Biochemist: The target is a nucleotidyltransferase domain-containing protein from Euryarchaeota: MRAKVLEKEEVLQKIGEVLSGFEEIDIGYVFGSFLKGEFEDIDVALLVSKSPSPYESMKFAMKVGREVERTLKYSFEIDVKILNSSPTYFQYEVIKNGKVVFCKDETKRIRYEAKVLSNYLDYKDTLDWIDKKLLARV

The starting design is a 63-residue minibinder: QSFKDFSFEELEKIFRNSPAFAEALRAFEKRDAGSPKYKENLQEFIYDIVKNSKRFRKIIEKQ

This is the structural model for those sequences.
Amino acid sequence: MRAKVLEKEEVLQKIGEVLSGFEEIDIGYVFGSFLKGEFEDIDVALLVSKSPSPYESMKFAMKVGREVERTLKYSFEIDVKILNSSPTYFQYEVIKNGKVVFCKDETKRIRYEAKVLSNYLDYKDTLDWIDKKLLARV
Amino acid sequence: QSFKDFSFEELEKIFRNSPAFAEALRAFEKRDAGSPKYKENLQEFIYDIVKNSKRFRKIIEKQ
């Protein structure tokens, strides 16, 4: 009898279930190549309720990653990022292209996403204006 | 002209006609179109953008 291969949607559901066991996690996203059907690594991004220090973020990301890997029977390498301290452009890319796998409060998620989008699009607008002025000088 | 003078429908139209914000709205729709609260979620999304984005408010002022 051949071993059962986990379907993409089953993998995403299991990740969401693992994340729901951590009180610290407000939102969990999966993003990157796994969503495109490329089965190399699974990238997970987390919004946590209290912004941790860089060291606390690394330790927490490793803890969550180990639990997800264990639950998926080490079939995938899990890379976990903490959104709270990540650059705005990275948060924007996760929101734009990622899939929500866990969310405590839908209204708070939408407010978070709107804030990130607003900040990034305002910032990019300013950068584009500066680049235009610099190019005009040459 | 203040964003408070616009109906939600007018704000949504301005949003869709702005290339950068239209892209953001497509991503929102892709993620949230299946929600039974989609209309409420869309209103929250657009009004929060209006509150937080200087870029979007400038577009509204040019209307």

How does it sit?

Structural biologist: Every structure and binding outcome here comes from computation rather than experiment. The binder lies against a mostly helical surface, and the residues we discuss with numbers above 90 are all the target's. From the binder's second helix, E23 pairs with K96, R31 with E113, and D32 with R109. Its third helix covers target I110, A114 and L117, while R55 in its fourth reaches D122 and D125.

Biochemist: The first trial mutates N to Q at position 41. Does predicted binding improve?

Structural biologist: No, it declines. N41, in the third helix, hydrogen-bonds to target E106. The longer glutamine keeps only the contact with I110, and binder S35 also loses its bond to E106. These losses may contribute, without necessarily being the whole explanation.

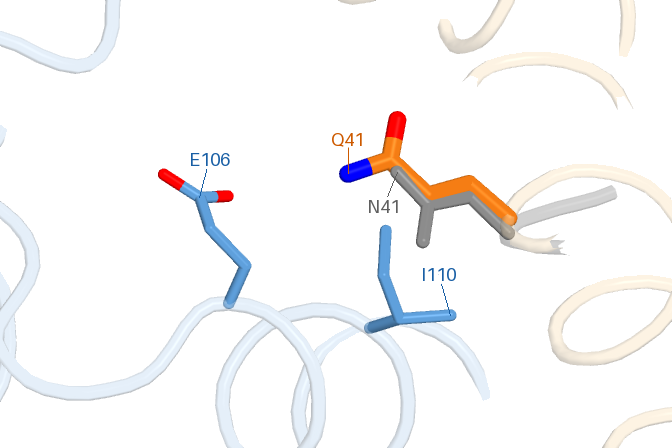
N to Q at position 41 near E106 and I110, with the old side chain gray, the new one orange and target residues blue. Each close-up shows one of several predicted models, with close polar atoms joined by dashes; the discussion ignores those that don't recur across predictions.

Biochemist: Would F to Y at position 28, N to Y at 41 and S to D at 53 bind any differently from the working design?

Structural biologist: Yes, more weakly in the prediction. Both tyrosines touch target I110, but Y41 lacks the hydrogen bond to E106. In the loop, D53 bonds to S118 where serine bonds to acidic D122. No single mutation can be blamed.

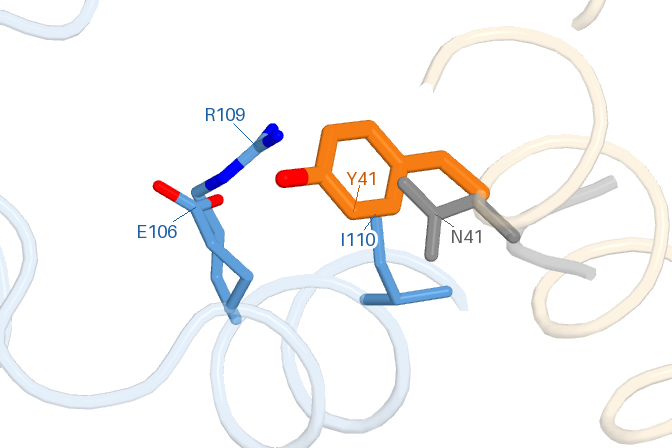
N to Y at position 41, with target E106, R109 and I110.

Biochemist: Would A to I at position 20, E to A at 23 and E to M at 44 hurt the grip?

Structural biologist: Yes, they are expected to weaken it. I20 rests on target L121 and M44 spreads over T107, I110 and R111, but the salt bridges from E23 to K96 and E44 to R111 disappear. The added packing apparently fails to compensate.

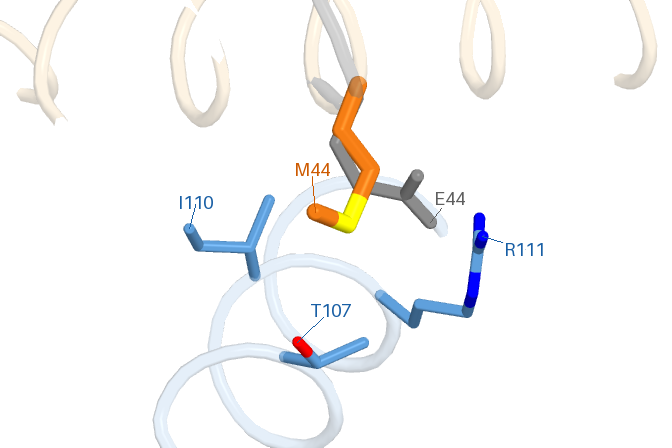
E to M at position 44, with target T107, I110 and R111.

Biochemist: Does R to V at position 31 improve binding?

Structural biologist: No, predicted binding falls sharply, and the binder cannot be placed reliably. R31 hydrogen-bonds to the target backbone at I95 and G98 and pairs with E113. Short, nonpolar valine can do neither, which suggests that this arginine is an anchor.

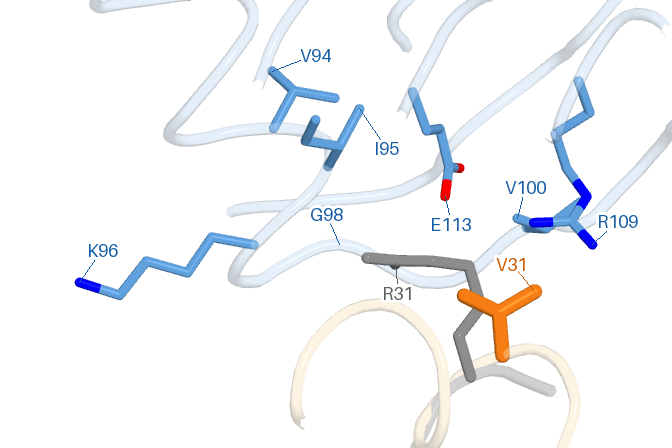
R to V at position 31, with target residues including I95, G98 and E113.

Biochemist: Would F to L at position 28, K to I at 37 and N to D at 52 change anything?

Structural biologist: Yes, modelled binding is much weaker. Residue 28 moves from target I110 to I95, and I37 settles on E106 and I110. D52 leaves K115 and only grazes S118 and D122. An acid near D122 may be unfavorable, but that mutation is not isolated.

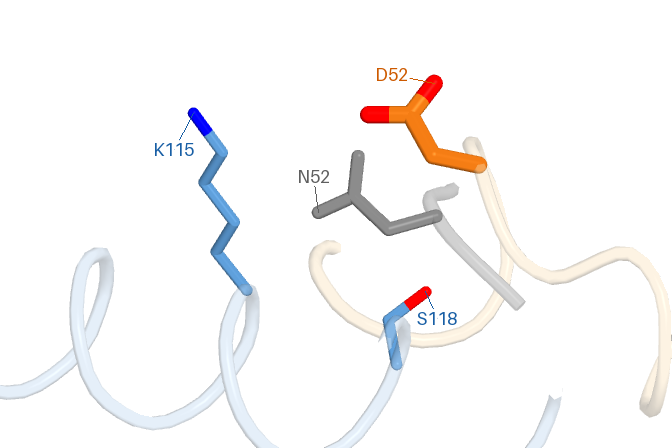
N to D at position 52, with target K115 and S118.

Biochemist: Would E to M at position 23, K to F at 37 and N to T at 52 loosen the hold?

Structural biologist: Yes, severely by prediction, with no dependable placement. Methionine cannot form E23's salt bridge to target K96, and N52's contact with K115 is at stake too, while K37 has little contact to lose. The cause remains unresolved.

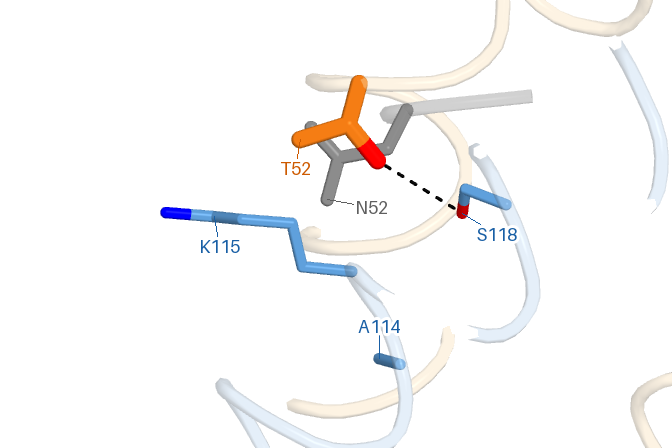
N to T at position 52, with target A114, K115 and S118.

Biochemist: Is binding better with F to K at position 21, F to I at 28 and D to N at 32?

Structural biologist: No, it is computed to be far worse, again without a trustworthy pose. The second helix gives up the rings that cover target L121 and I110, along with the charge that pairs with R109. Any of these could matter.

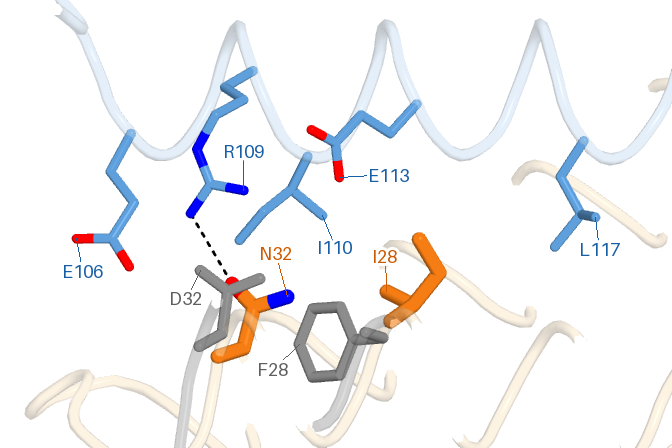
D to N at position 32 and F to I at 28, with target residues including R109, I110 and E113.

Biochemist: Does E to Q at position 23 make a difference by itself?

Structural biologist: Yes, predicted binding weakens. Glutamine is similar in size but neutral, and the salt bridge to target K96 gives way to glancing contact with Y92 and K96. The negative charge seems useful here.

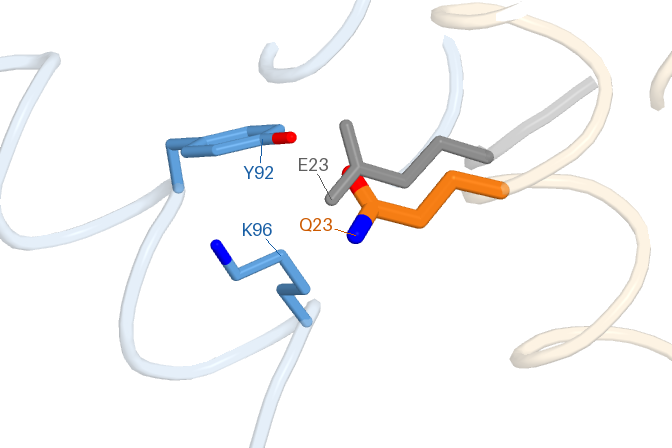
E to Q at position 23, with target Y92 and K96.

Biochemist: Would R to E at position 55 hurt the grip?

Structural biologist: Yes, a large loss is predicted. R55 forms a salt bridge with target D125 and hydrogen bonds involving L121 and D122. Glutamate loses these and puts a negative charge beside D125, so repulsion probably adds to the damage.

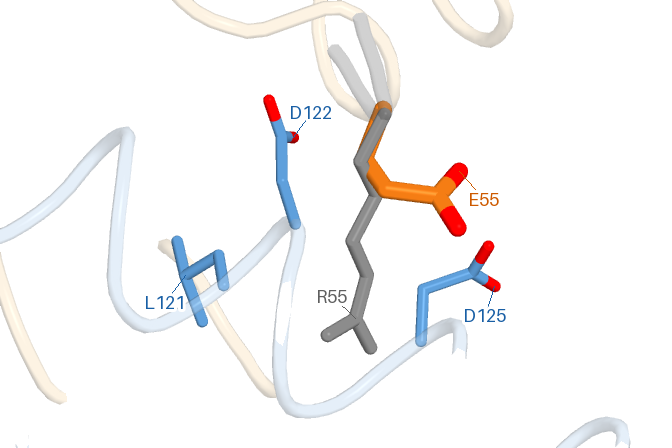
R to E at position 55, with target L121, D122 and D125.

Biochemist: Does R to N at position 55 improve on the working design?

Structural biologist: No, computed binding declines, though less than with glutamate. Asparagine keeps the hydrogen bonds to target L121 and D122 and touches L127, but cannot form the D125 salt bridge. Hydrogen bonding alone appears insufficient.

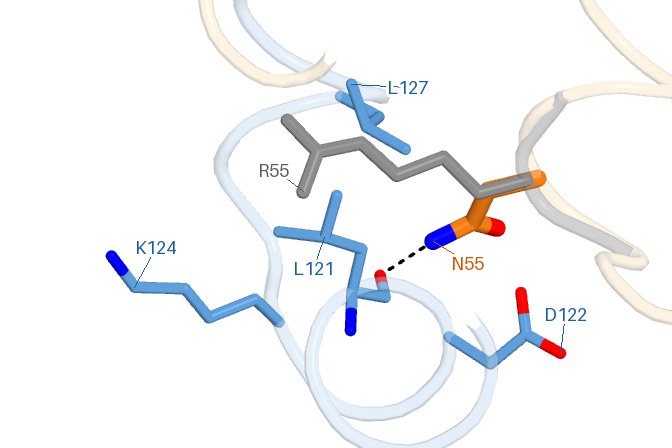
R to N at position 55, with the old binder laid onto the new pose near target L121, D122, K124 and L127.

Biochemist: Would A to Y at position 24 leave it binding differently?

Structural biologist: Yes, more strongly in the model. From the second helix, alanine reaches only target L117, whereas tyrosine also packs against I95 and K96. The ring probably fills spare room over a partly hydrophobic surface. Y24 enters the working design.

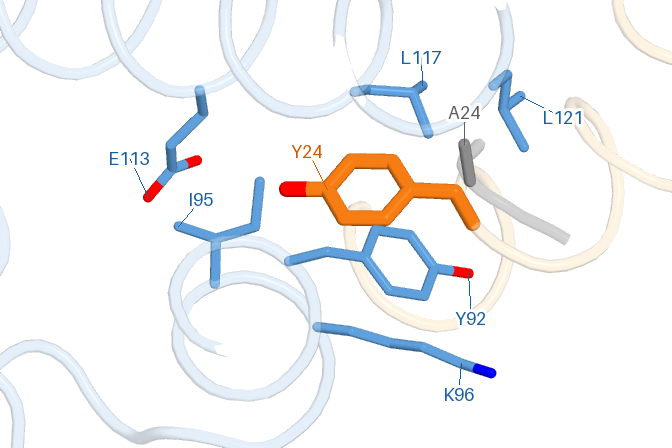
A to Y at position 24, with target residues including I95, K96 and L117.

Biochemist: Would A to V at position 20, F to Y at 21 and D to V at 48 hurt binding?

Structural biologist: No, they are predicted to improve it, and all are carried forward. D48 touches target R111, while V48 also reaches A114 and K115. Residues 20 and 21 lose steady contact, E23 leaves K96 for L121, and Y24 now covers L117 and L121. Valine's broader packing is a plausible contributor, but the credit belongs to the set.

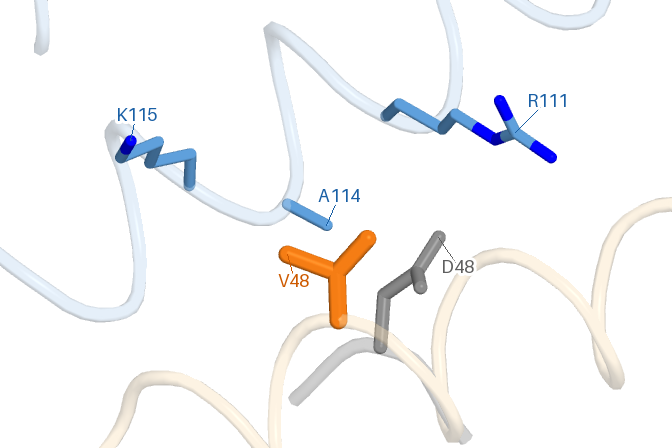
D to V at position 48, with target R111, A114 and K115.

Biochemist: Does N to R at position 41 improve on this working design?

Structural biologist: No, predicted binding is on a par, so N41 stays. Arginine packs against target E106 and I110, loses the hydrogen bond and sits near positive R109. That bond therefore seems dispensable, at least in this background.

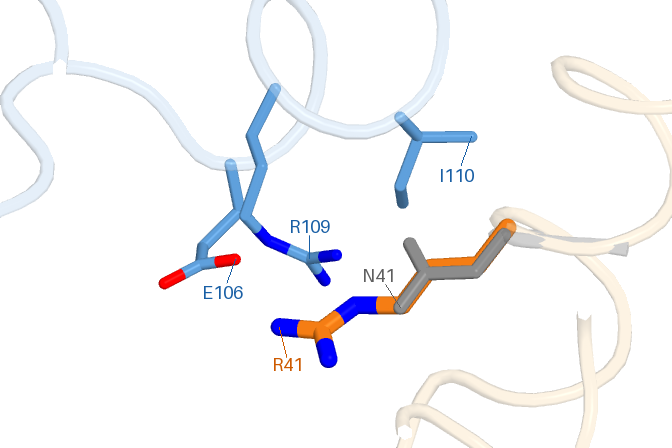
N to R at position 41, with target E106, R109 and I110.

Biochemist: Would K to R at position 37 bind any differently?

Structural biologist: No, essentially no change is expected, and K37 stays. This loop lysine hardly reaches target E106. Arginine lies against it and hydrogen-bonds to T107, but such peripheral contacts may be worth little.

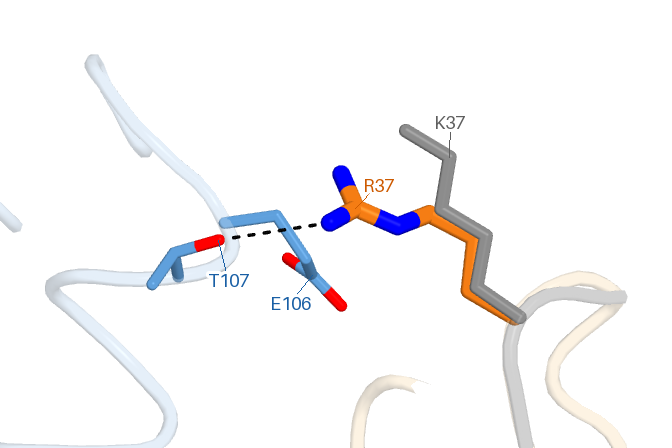
K to R at position 37, with target E106 and T107.

Biochemist: Would Y to A at position 24, S to T at 35 and R to K at 55 weaken the hold?

Structural biologist: Yes, greatly in the prediction. A24 keeps target L117 but loses L121, and T35, like serine, just brushes E106. K55 remains positive yet loses the D125 salt bridge and the packing on L121. Earlier single mutations make 24 and 55 the likelier causes.

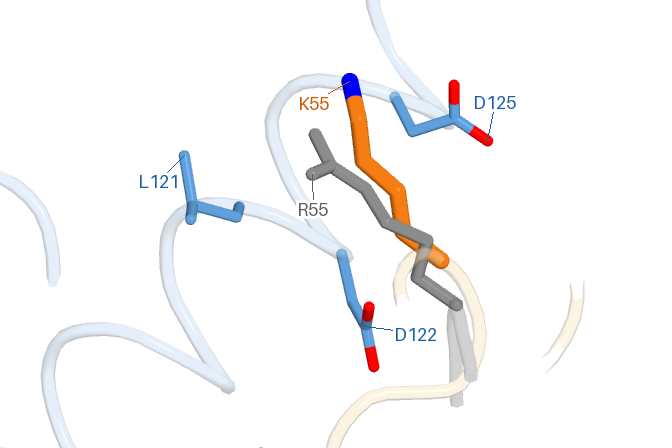
R to K at position 55, with target L121, D122 and D125.

Biochemist: Does I to L at position 59 help?

Structural biologist: No, computed binding is level, and I59 stays. Neither side chain at this fourth-helix position has lasting contact with the target.

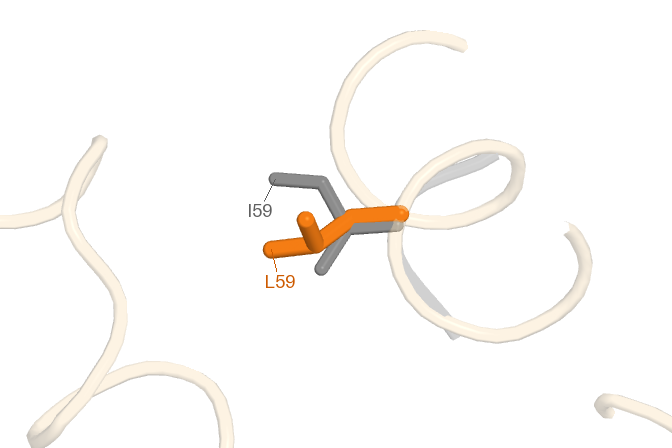
I to L at position 59, with no target residue close enough to draw.

Biochemist: Would E to R at position 23 alter binding?

Structural biologist: Yes, it is predicted to be far weaker. E23 rests on target L121, whereas arginine finds no stable partner, and binder A27 and K30 lose L117 and N97. Charge reversal may unsettle this helix's placement, but with the K96 salt bridge already absent, the contacts do not fully explain the drop.

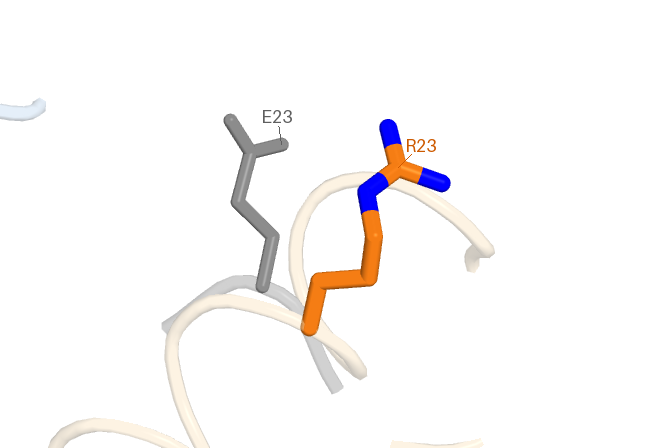
E to R at position 23, with the old binder laid onto the new pose and no target residue close enough to draw.

Biochemist: Would S to K at position 35 hurt the grip?

Structural biologist: No, modelled binding holds steady, and S35 stays. The loop serine scarcely meets target E106. Lysine approaches positive R109 with no evident penalty, perhaps because it remains exposed to water.

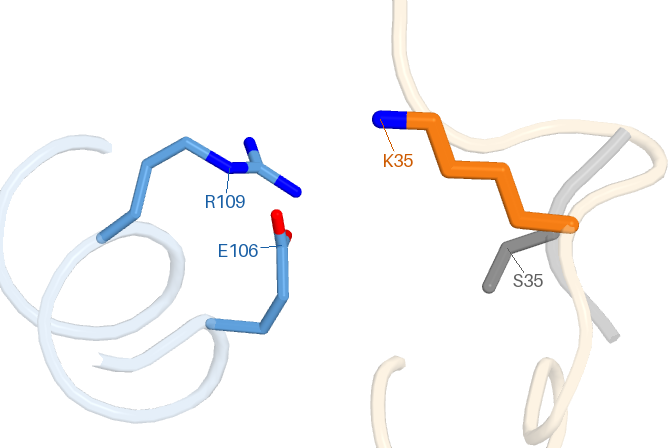
S to K at position 35, with target E106 and R109.

Biochemist: Which design comes out best?

Structural biologist: The one carrying V20, Y21, Y24 and V48, predicted to bind far better than the start, with a confidently modelled interface: QSFKDFSFEELEKIFRNSPVYAEYLRAFEKRDAGSPKYKENLQEFIYVIVKNSKRFRKIIEKQ

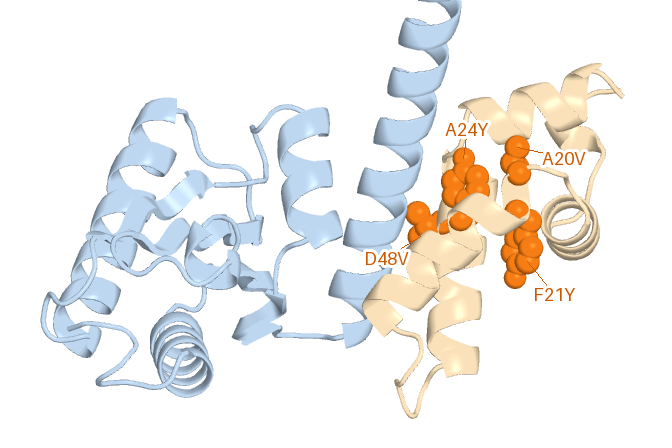
The whole final complex, with the target pale blue, the binder pale orange and side chains that differ from the start as orange spheres.

Biochemist: What does this target want from a binder?

Structural biologist: The predictions favor a packed center between arginine anchors. R31 reaches the target's E113 and its backbone at I95 and G98, and R55 pairs with D125. Between them, they favor a large aromatic at 24 over L117 and L121. F45, V48 and I49 cover the surface around A114, although none is tested alone. Glutamate is preferred at 23, while D32 and E44 supply salt bridges to R109 and R111, and N52 hydrogen-bonds to S118 and N119.

The predictions argue against shortening either anchor, neutralizing 23 or 55, and above all reversing their charges. Positions 35, 37 and 59 tolerate the single mutations tried, but offer no predicted gain.